User: The target is large ribosomal subunit protein uL14 from Nautilia profundicola: MIQPFTRLKVADNSGAKEIMCIKVLGGSKRRYASVGDIIVASVKKALPNGKIKKGQVVKAVIVRTKKEVQRENGSLIRFDDNAAVIIDAKKEPIGTRIFGPIAREVRYEGFQKITSLAPEVL

The starting nanobody, numbered sequentially along its chain, is: QVQLVESGGGLVQPGGSLRLSCAASGFTFRDSILTWVRQAPGKGPEWIAVIDEDGTTYRTDSTKGRFTISRDNAKNTLYLQMTSLKPEDTALYYCAKIDEDDPGKSYRGPGTQVTVSS

Co-folded model of the target and the binder:
Amino acid sequence: MIQPFTRLKVADNSGAKEIMCIKVLGGSKRRYASVGDIIVASVKKALPNGKIKKGQVVKAVIVRTKKEVQRENGSLIRFDDNAAVIIDAKKEPIGTRIFGPIAREVRYEGFQKITSLAPEVL
Amino acid sequence: QVQLVESGGGLVQPGGSLRLSCAASGFTFRDSILTWVRQAPGKGPEWIAVIDEDGTTYRTDSTKGRFTISRDNAKNTLYLQMTSLKPEDTALYYCAKIDEDDPGKSYRGPGTQVTVSS
């Protein structure tokens, strides 16, 4: 489960490498976030001289969670890490490439550009 | 205009306590997500605690439960109660208001210095 102070890997080439959740955004799931949800986060690790700097506050969409996600058919999916993709104020990805698989719920939540850039959508 | 002004810092002995305050104006305080952040010399910012609009709080494990965030919506004031202070808690402490639509526009105050030394 993703909540404030959860650390996540950044699964894009934006320049940020690790972020820490400050706040979960959105409706009825405000305490916890899952795949397809948006968070506000602080950048904990970043590439030097990149446009995203350590300490910067960013928006991100969750693309993988270690916590299992239940699908409509009763099946469960989970990933080996918690990961997110950095987005701008218009909810567009800042990077141009997505690393690793992402949950299909990301597409259902309206992030079709992100799913189109990913190598696998599970 | 959003304004945040911290107070209550100072020099304190190890094991001591302090209560930091953050006076806020220029926005609807009761609807805001508020945080405490600290920054030690030569280190990046460390987020310590978050309080949301309904009073739900979150805090970093690094302070091991010694710090408690709270708010008083009638006074537009955010608090951080600090106990069992240690030298590693020495830092500039500031409050911040998170802008959910554009986090790059989030606001912080100038901070209040906490120094823990014998």

Reply: All structures and binding outcomes here are predictions about the interface, untested by experiment.

User: What happens with binder Thr56 to Gly in CDR2 and Gly104 to Leu in CDR3?

Reply: Predicted affinity decreases. Thr56 and Gly104 only graze target Arg31 and Val57, respectively, yet the candidate has no reliable bound arrangement. Adding or removing glycine alters backbone freedom, so either loop could be disturbed. The starting design remains the baseline.

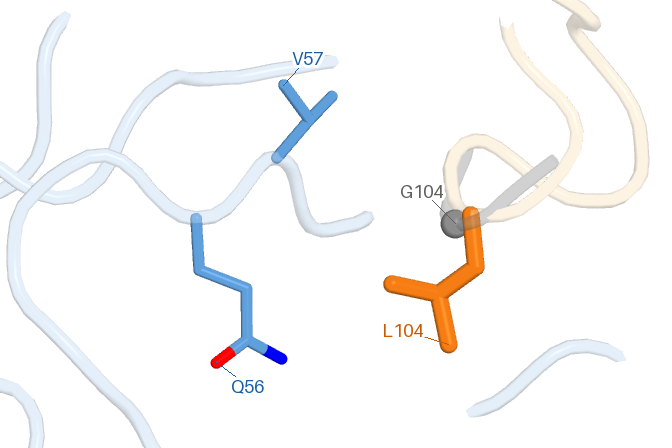
Binder Gly104 to Leu is shown with the old side chain gray, the new one orange, and target Gln56 and Val57 blue. Each close-up shows one of several predicted models, with close polar atoms joined by dashes; the discussion ignores those that don't recur across predictions.

User: What about Thr35 to Val in CDR1?

Reply: Predicted affinity decreases sharply. Thr35 makes only marginal contact with target Ile22, but with valine the binder cannot be placed confidently. The two side chains are similar in size, so the threonine hydroxyl may support the binder's own structure; the target contacts do not explain the loss.

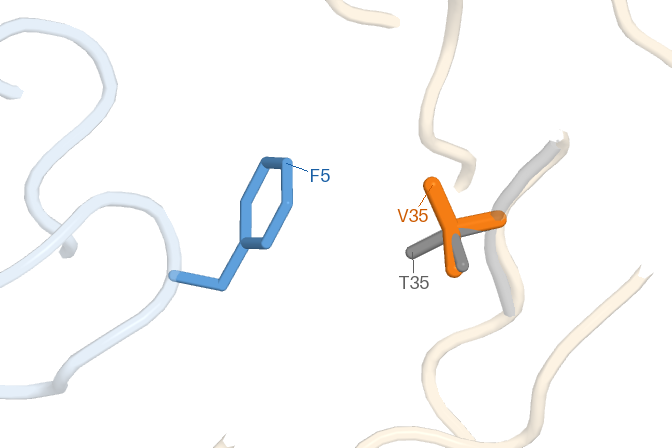
Binder Thr35 to Val is shown with target Phe5, the two binders superimposed.

User: And Asp52 to Trp in CDR2 with Glu100 to Trp in CDR3?

Reply: There is a large decrease in predicted affinity. In the baseline, Asp52 brushes target Lys23, while Glu100 rests against target Leu25 and makes a backbone hydrogen bond to target Lys59. No convincing complex emerges with the tryptophans. Trading acids for bulky rings plausibly suits this lysine-bearing surface poorly, though neither substitution can be singled out.

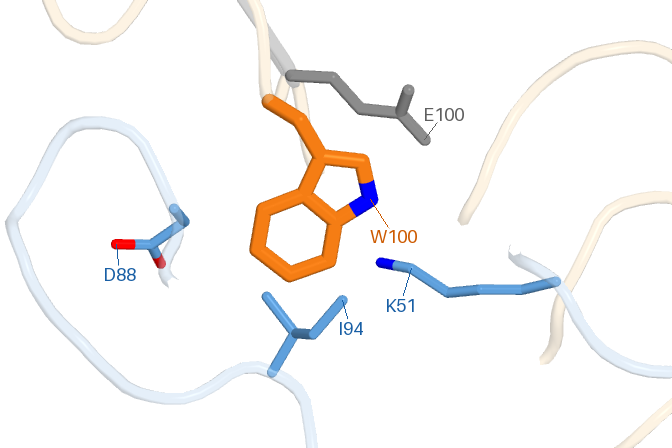
Binder Glu100 to Trp is shown with target Lys51, Asp88 and Ile94, the binders superimposed.

User: How do Asp52 to Gln and Tyr58 to Met, both in CDR2, fare?

Reply: Predicted affinity decreases slightly. Met58 keeps the tyrosine's contacts with target Pro4 and Phe5 and adds Gln3, while Gln52 skims target Ser28, Arg30 and Arg31. Binder Glu100 gains a salt bridge to target Lys23, but binder Pro103 loses target Val58. These mixed changes offer no clear cause.

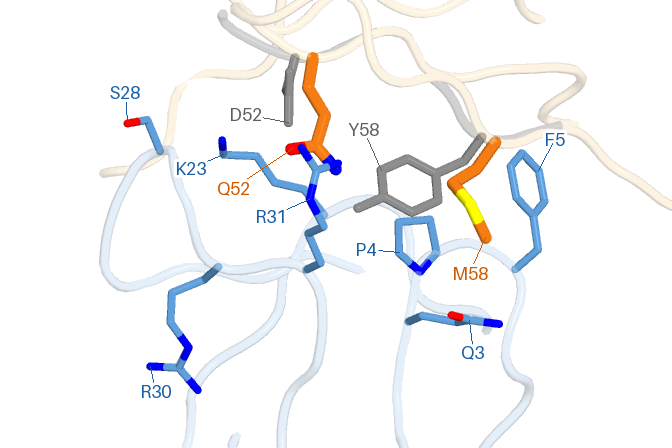
Binder Tyr58 to Met and Asp52 to Gln are shown with target Gln3, Pro4, Phe5, Lys23 and Arg31.

User: What of Ile33 to Asp in CDR1, with Glu100 to Tyr and Asp101 to Trp in CDR3?

Reply: Predicted affinity decreases greatly. Baseline Ile33 lies against target Lys23, and Glu100 and Asp101 both form backbone hydrogen bonds to target Lys59. The candidate's placement is too uncertain for contacts to be read. Lost hydrophobic packing or crowding in CDR3 could be responsible.

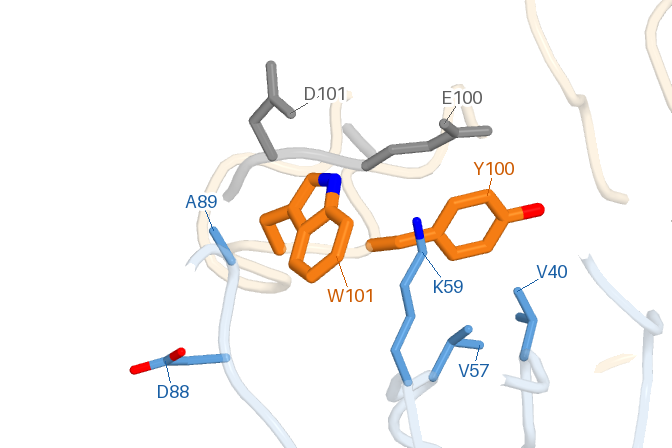
Binder Glu100 to Tyr and Asp101 to Trp are shown with target Val40, Val57, Lys59, Asp88 and Ala89, the binders superimposed.

User: What does Gly104 to Pro do alone?

Reply: Predicted affinity increases, and this candidate becomes the baseline. Proline, like glycine, only grazes target Val57, so its contacts do not explain the gain. Its ring restricts the backbone and may hold CDR3 in a shape suited to the target.

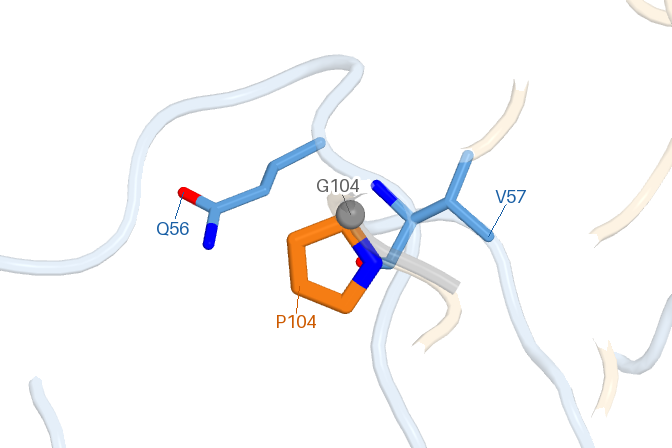
Binder Gly104 to Pro is shown with target Gln56 and Val57.

User: How about Ile33 to Leu and Leu34 to Met in CDR1, plus Thr56 to Asn?

Reply: Together they decrease predicted affinity. Leu33 still meets target Lys23, and neither residue at position 34 contacts the target consistently. In this baseline Thr56 both hydrogen-bonds to and presses against target Arg31, whereas Asn56 keeps only the bond. Despite gains elsewhere, binder Ile98 trades target Ile22 and Val40 for Val57, possibly weakening the hydrophobic fit.

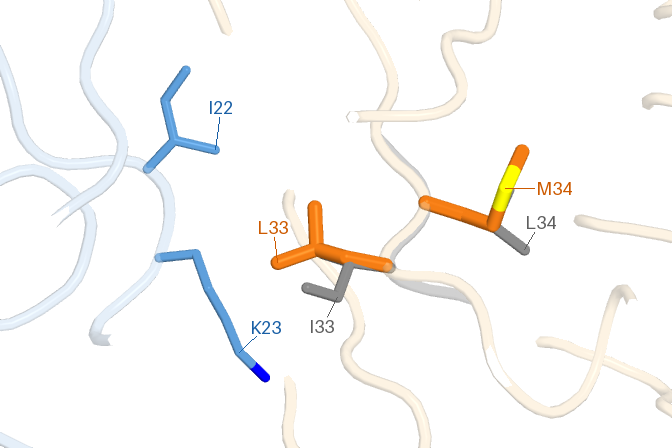
Binder Ile33 to Leu and Leu34 to Met are shown with target Ile22 and Lys23.

User: And Pro104 to Val?

Reply: Predicted affinity decreases. Valine loses the light touch on target Val57. Binder Trp47 gains target Gly55, but binder Ile98 leaves target Ile22 and Val40, and binder Pro103 also leaves Val40. This supports the idea that proline organizes the surrounding loop.

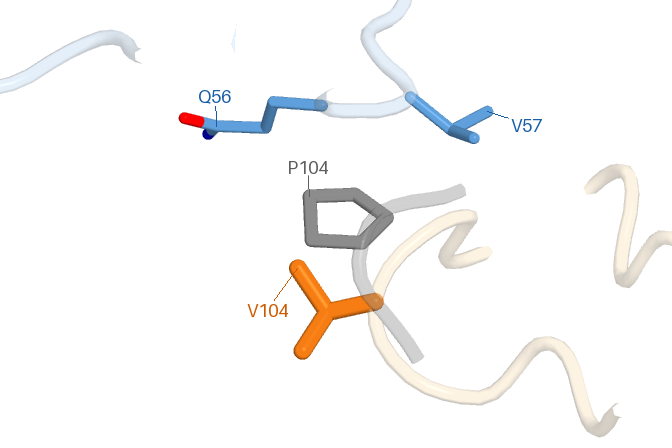
Binder Pro104 to Val is shown with target Gln56 and Val57.

User: What if Ile33 to Leu and Thr56 to Asn come with Ser106 to Thr in CDR3?

Reply: Predicted affinity increases, and all three enter the baseline. Leu33 stays against target Lys23, Asn56 contacts target Arg31 without the hydrogen bond, and Thr106, like serine, brushes target Val57. Binder Val50, Tyr58 and Glu100 gain target Pro4, Gln3 and Lys23, respectively, although binder Glu53 loses its salt bridge to Lys23 and CDR3 loses packing on target Val40. The difference from the earlier Leu33 and Asn56 candidate could come from adding Thr106, keeping Leu34, or both.

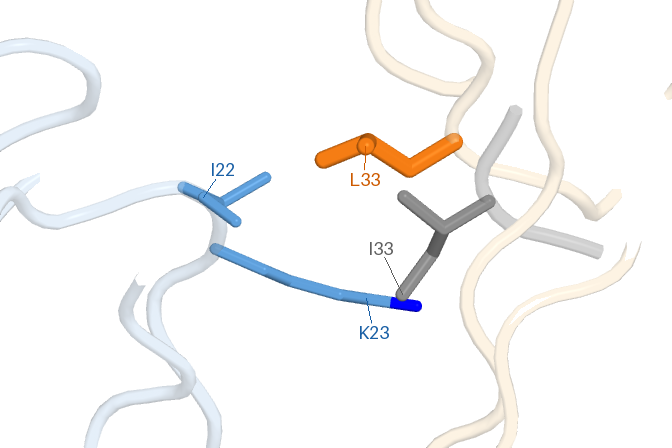
Binder Ile33 to Leu is shown with target Ile22 and Lys23.

User: What follows from Tyr58 to Lys with Pro104 to Phe?

Reply: A steep decrease in predicted affinity follows. In the baseline, Tyr58 covers target Gln3, Pro4 and Phe5, and Pro104 now sits against target Val57, Val58 and Lys59. The candidate finds no dependable binding position. A charge beside a largely nonpolar patch and the loss of proline's constraint are both plausible causes.

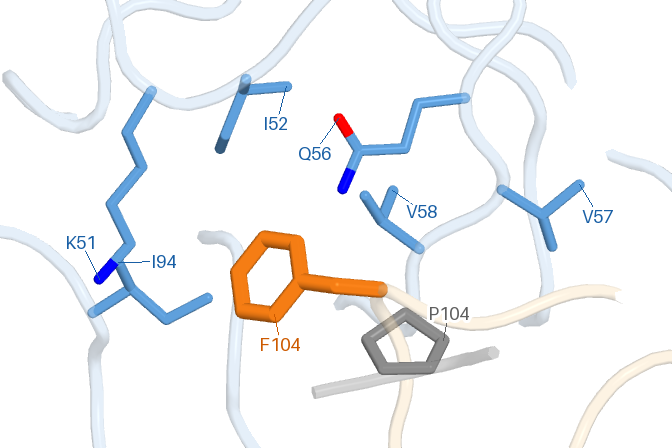
Binder Pro104 to Phe is shown with target Lys51, Ile52, Gln56, Val57, Val58 and Ile94, the binders superimposed.

User: What about Arg59 to Ser in CDR2, with Ile98 to Trp and Thr106 to Trp in CDR3?

Reply: Predicted affinity decreases by a wide margin. Ser59, like arginine, hardly reaches target Phe5. Trp98 keeps target Ile22 and adds Lys23, while Trp106 settles onto target Val57. However, binder Leu33 and Glu100 lose their packing on Lys23, and framework Trp47 loses target Phe5. The larger rings may make their contacts by displacing others.

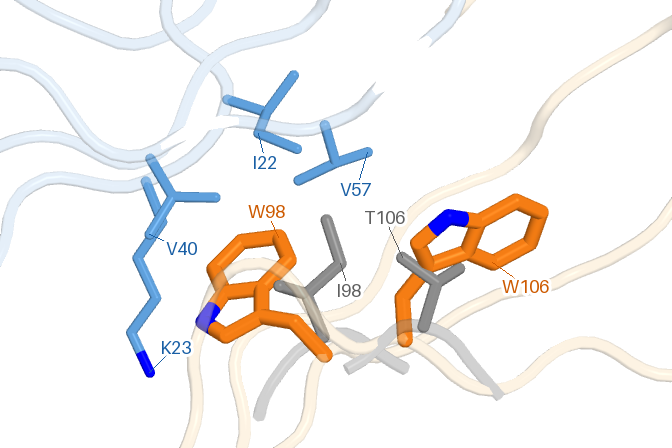
Binder Ile98 to Trp and Thr106 to Trp are shown with target Ile22, Lys23, Val40 and Val57.

User: How does Tyr58 to His fare?

Reply: It decreases predicted affinity. Histidine touches the same target Gln3, Pro4 and Phe5, and binder Glu53 regains its salt bridge to target Lys23. But binder Ile98 loses target Ile22, and binder Asp101 loses its backbone hydrogen bond to target Lys59. The smaller ring may subtly change how the binder sits.

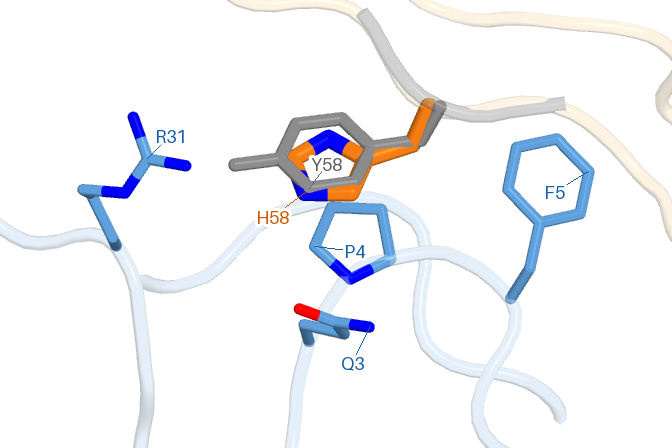
Binder Tyr58 to His is shown with target Gln3, Pro4, Phe5 and Arg31.

User: And Asn56 to Trp with Tyr58 to Gln?

Reply: Predicted affinity increases slightly, making this the baseline. Where asparagine meets only target Arg31, Trp56 spans Pro4, Arg31 and Tyr32, while Gln58 retains just target Phe5. Binder Asp52 and Asp54 gain salt bridges to target Arg31 and Lys29, respectively, though binder Asp101 loses its backbone bond to target Lys59. The broad indole may take over Pro4 as position 58 withdraws, but the substitutions are not separated here.

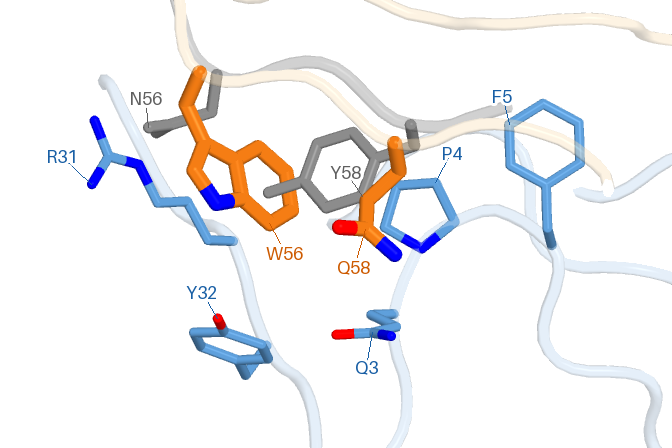
Binder Asn56 to Trp and Tyr58 to Gln are shown with target Gln3, Pro4, Phe5, Arg31 and Tyr32.

User: What happens with Gln58 to Tyr and Asp101 to Glu?

Reply: The pair decreases predicted affinity. Tyr58 recovers target Gln3 and Pro4, and Glu101 turns a faint contact with target Lys59 into a backbone hydrogen bond. Meanwhile binder Val50 and Trp56 lose Pro4, and binder Asp54 loses its salt bridge to target Lys29. The aromatic rings at 56 and 58 may compete for one patch.

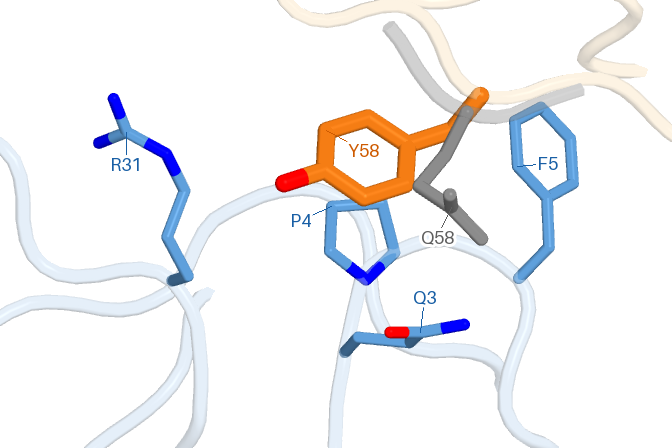
Binder Gln58 to Tyr is shown with target Gln3, Pro4, Phe5 and Arg31.

User: And Asp101 to Glu with its CDR3 neighbor Asp102 to Phe?

Reply: Predicted affinity is essentially unchanged, so the baseline stays. Position 101 still only skims target Lys59. Phe102 gives up aspartate's hydrogen bond to the backbone of target Ala89 and spreads over target Lys59, Ile87, Asp88 and Ala89, while binder Trp47 loses target Met20. Gains and losses may cancel.

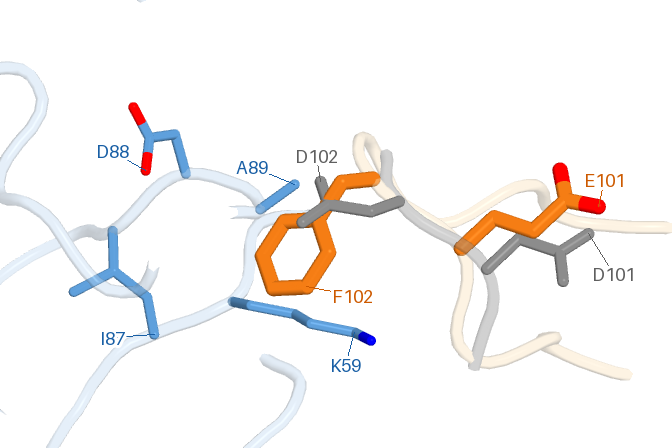
Binder Asp101 to Glu and Asp102 to Phe are shown with target Lys59, Ile87, Asp88 and Ala89.

User: What does Gln58 to Leu do?

Reply: Predicted affinity decreases. Leucine extends beyond target Phe5 to Gln3 and Pro4, and despite gains elsewhere, binder Trp56 loses Pro4. As a lone substitution, this shows that the predictions prefer glutamine to leucine here, perhaps because it leaves room for Trp56.

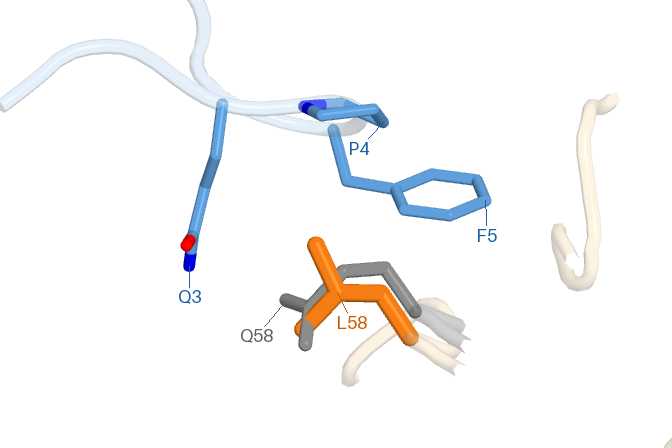
Binder Gln58 to Leu is shown with target Gln3, Pro4 and Phe5.

User: How about Gln58 to Tyr with Asp102 to Glu?

Reply: The result is a decrease in predicted affinity. Glu102 keeps the hydrogen bond to the backbone of target Ala89 and adds a salt bridge to target Lys59, while Tyr58 again adds target Gln3 and Pro4. However, binder Val50 loses Pro4, binder Asp52 loses its salt bridge to target Arg31, and binder Asp54 no longer packs against target Lys29. Disruption around CDR2 may outweigh the gains.

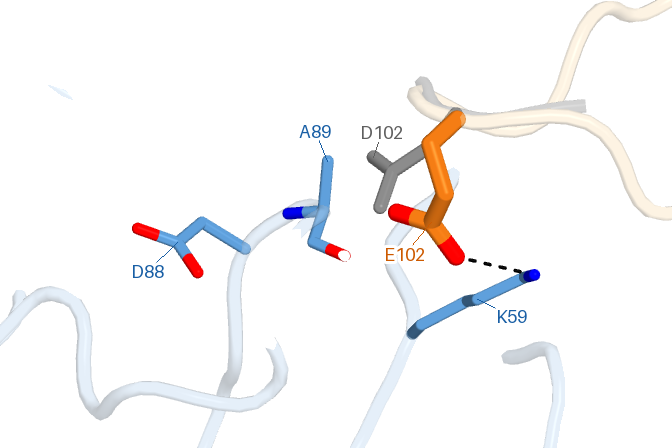
Binder Asp102 to Glu is shown with target Lys59, Asp88 and Ala89.

User: Which design comes out best overall?

Reply: It carries Ile33 to Leu, Thr56 to Trp, Tyr58 to Gln, Gly104 to Pro and Ser106 to Thr. Predicted affinity increases greatly over the start, and confidence in the modelled interface is moderate.

Its sequence is: QVQLVESGGGLVQPGGSLRLSCAASGFTFRDSLLTWVRQAPGKGPEWIAVIDEDGWTQRTDSTKGRFTISRDNAKNTLYLQMTSLKPEDTALYYCAKIDEDDPPKTYRGPGTQVTVSS

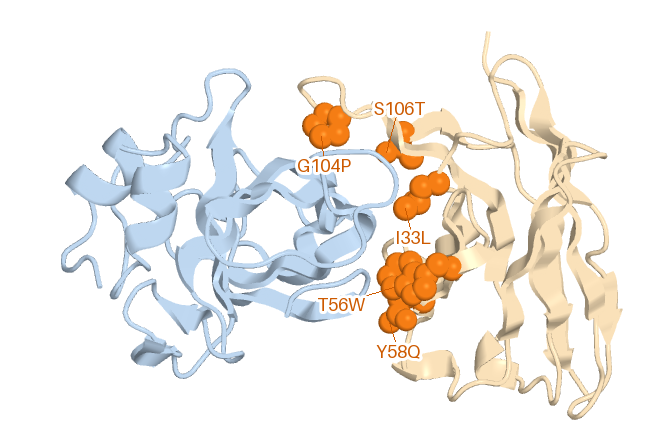
The whole complex is shown with the target pale blue, the binder pale orange, and side chains that differ from the start as orange spheres.

User: What does this target want from a binder?

Reply: The predictions favor a hydrophobic center flanked by acids. Binder Trp47 covers target Phe5, Met20, Ile22 and Ser42, supported by binder Val50 and Thr60 on Phe5 and binder Ile98 on Ile22. Binder Asp52, Asp54 and Glu100 pair with the target's Arg31, Lys29 and Lys23, and binder Asp102 bonds to the backbone of target Ala89. These roles rest mainly on modelled contacts, since none of those binder positions is varied alone.

In CDR2, the predictions favor a broad aromatic at 56, against target Pro4, Arg31 and Tyr32, with glutamine beside it at 58. In CDR3 they favor proline at 104, against target Val40 and the strand from Val57 to Lys59, and in CDR1 threonine over valine at 35. They disfavor replacing that proline, putting leucine or tyrosine at 58 alongside Trp56, and the combinations that place large aromatics at 98 or 100. Extra contacts at one position often bring no predicted benefit when existing ones are lost nearby.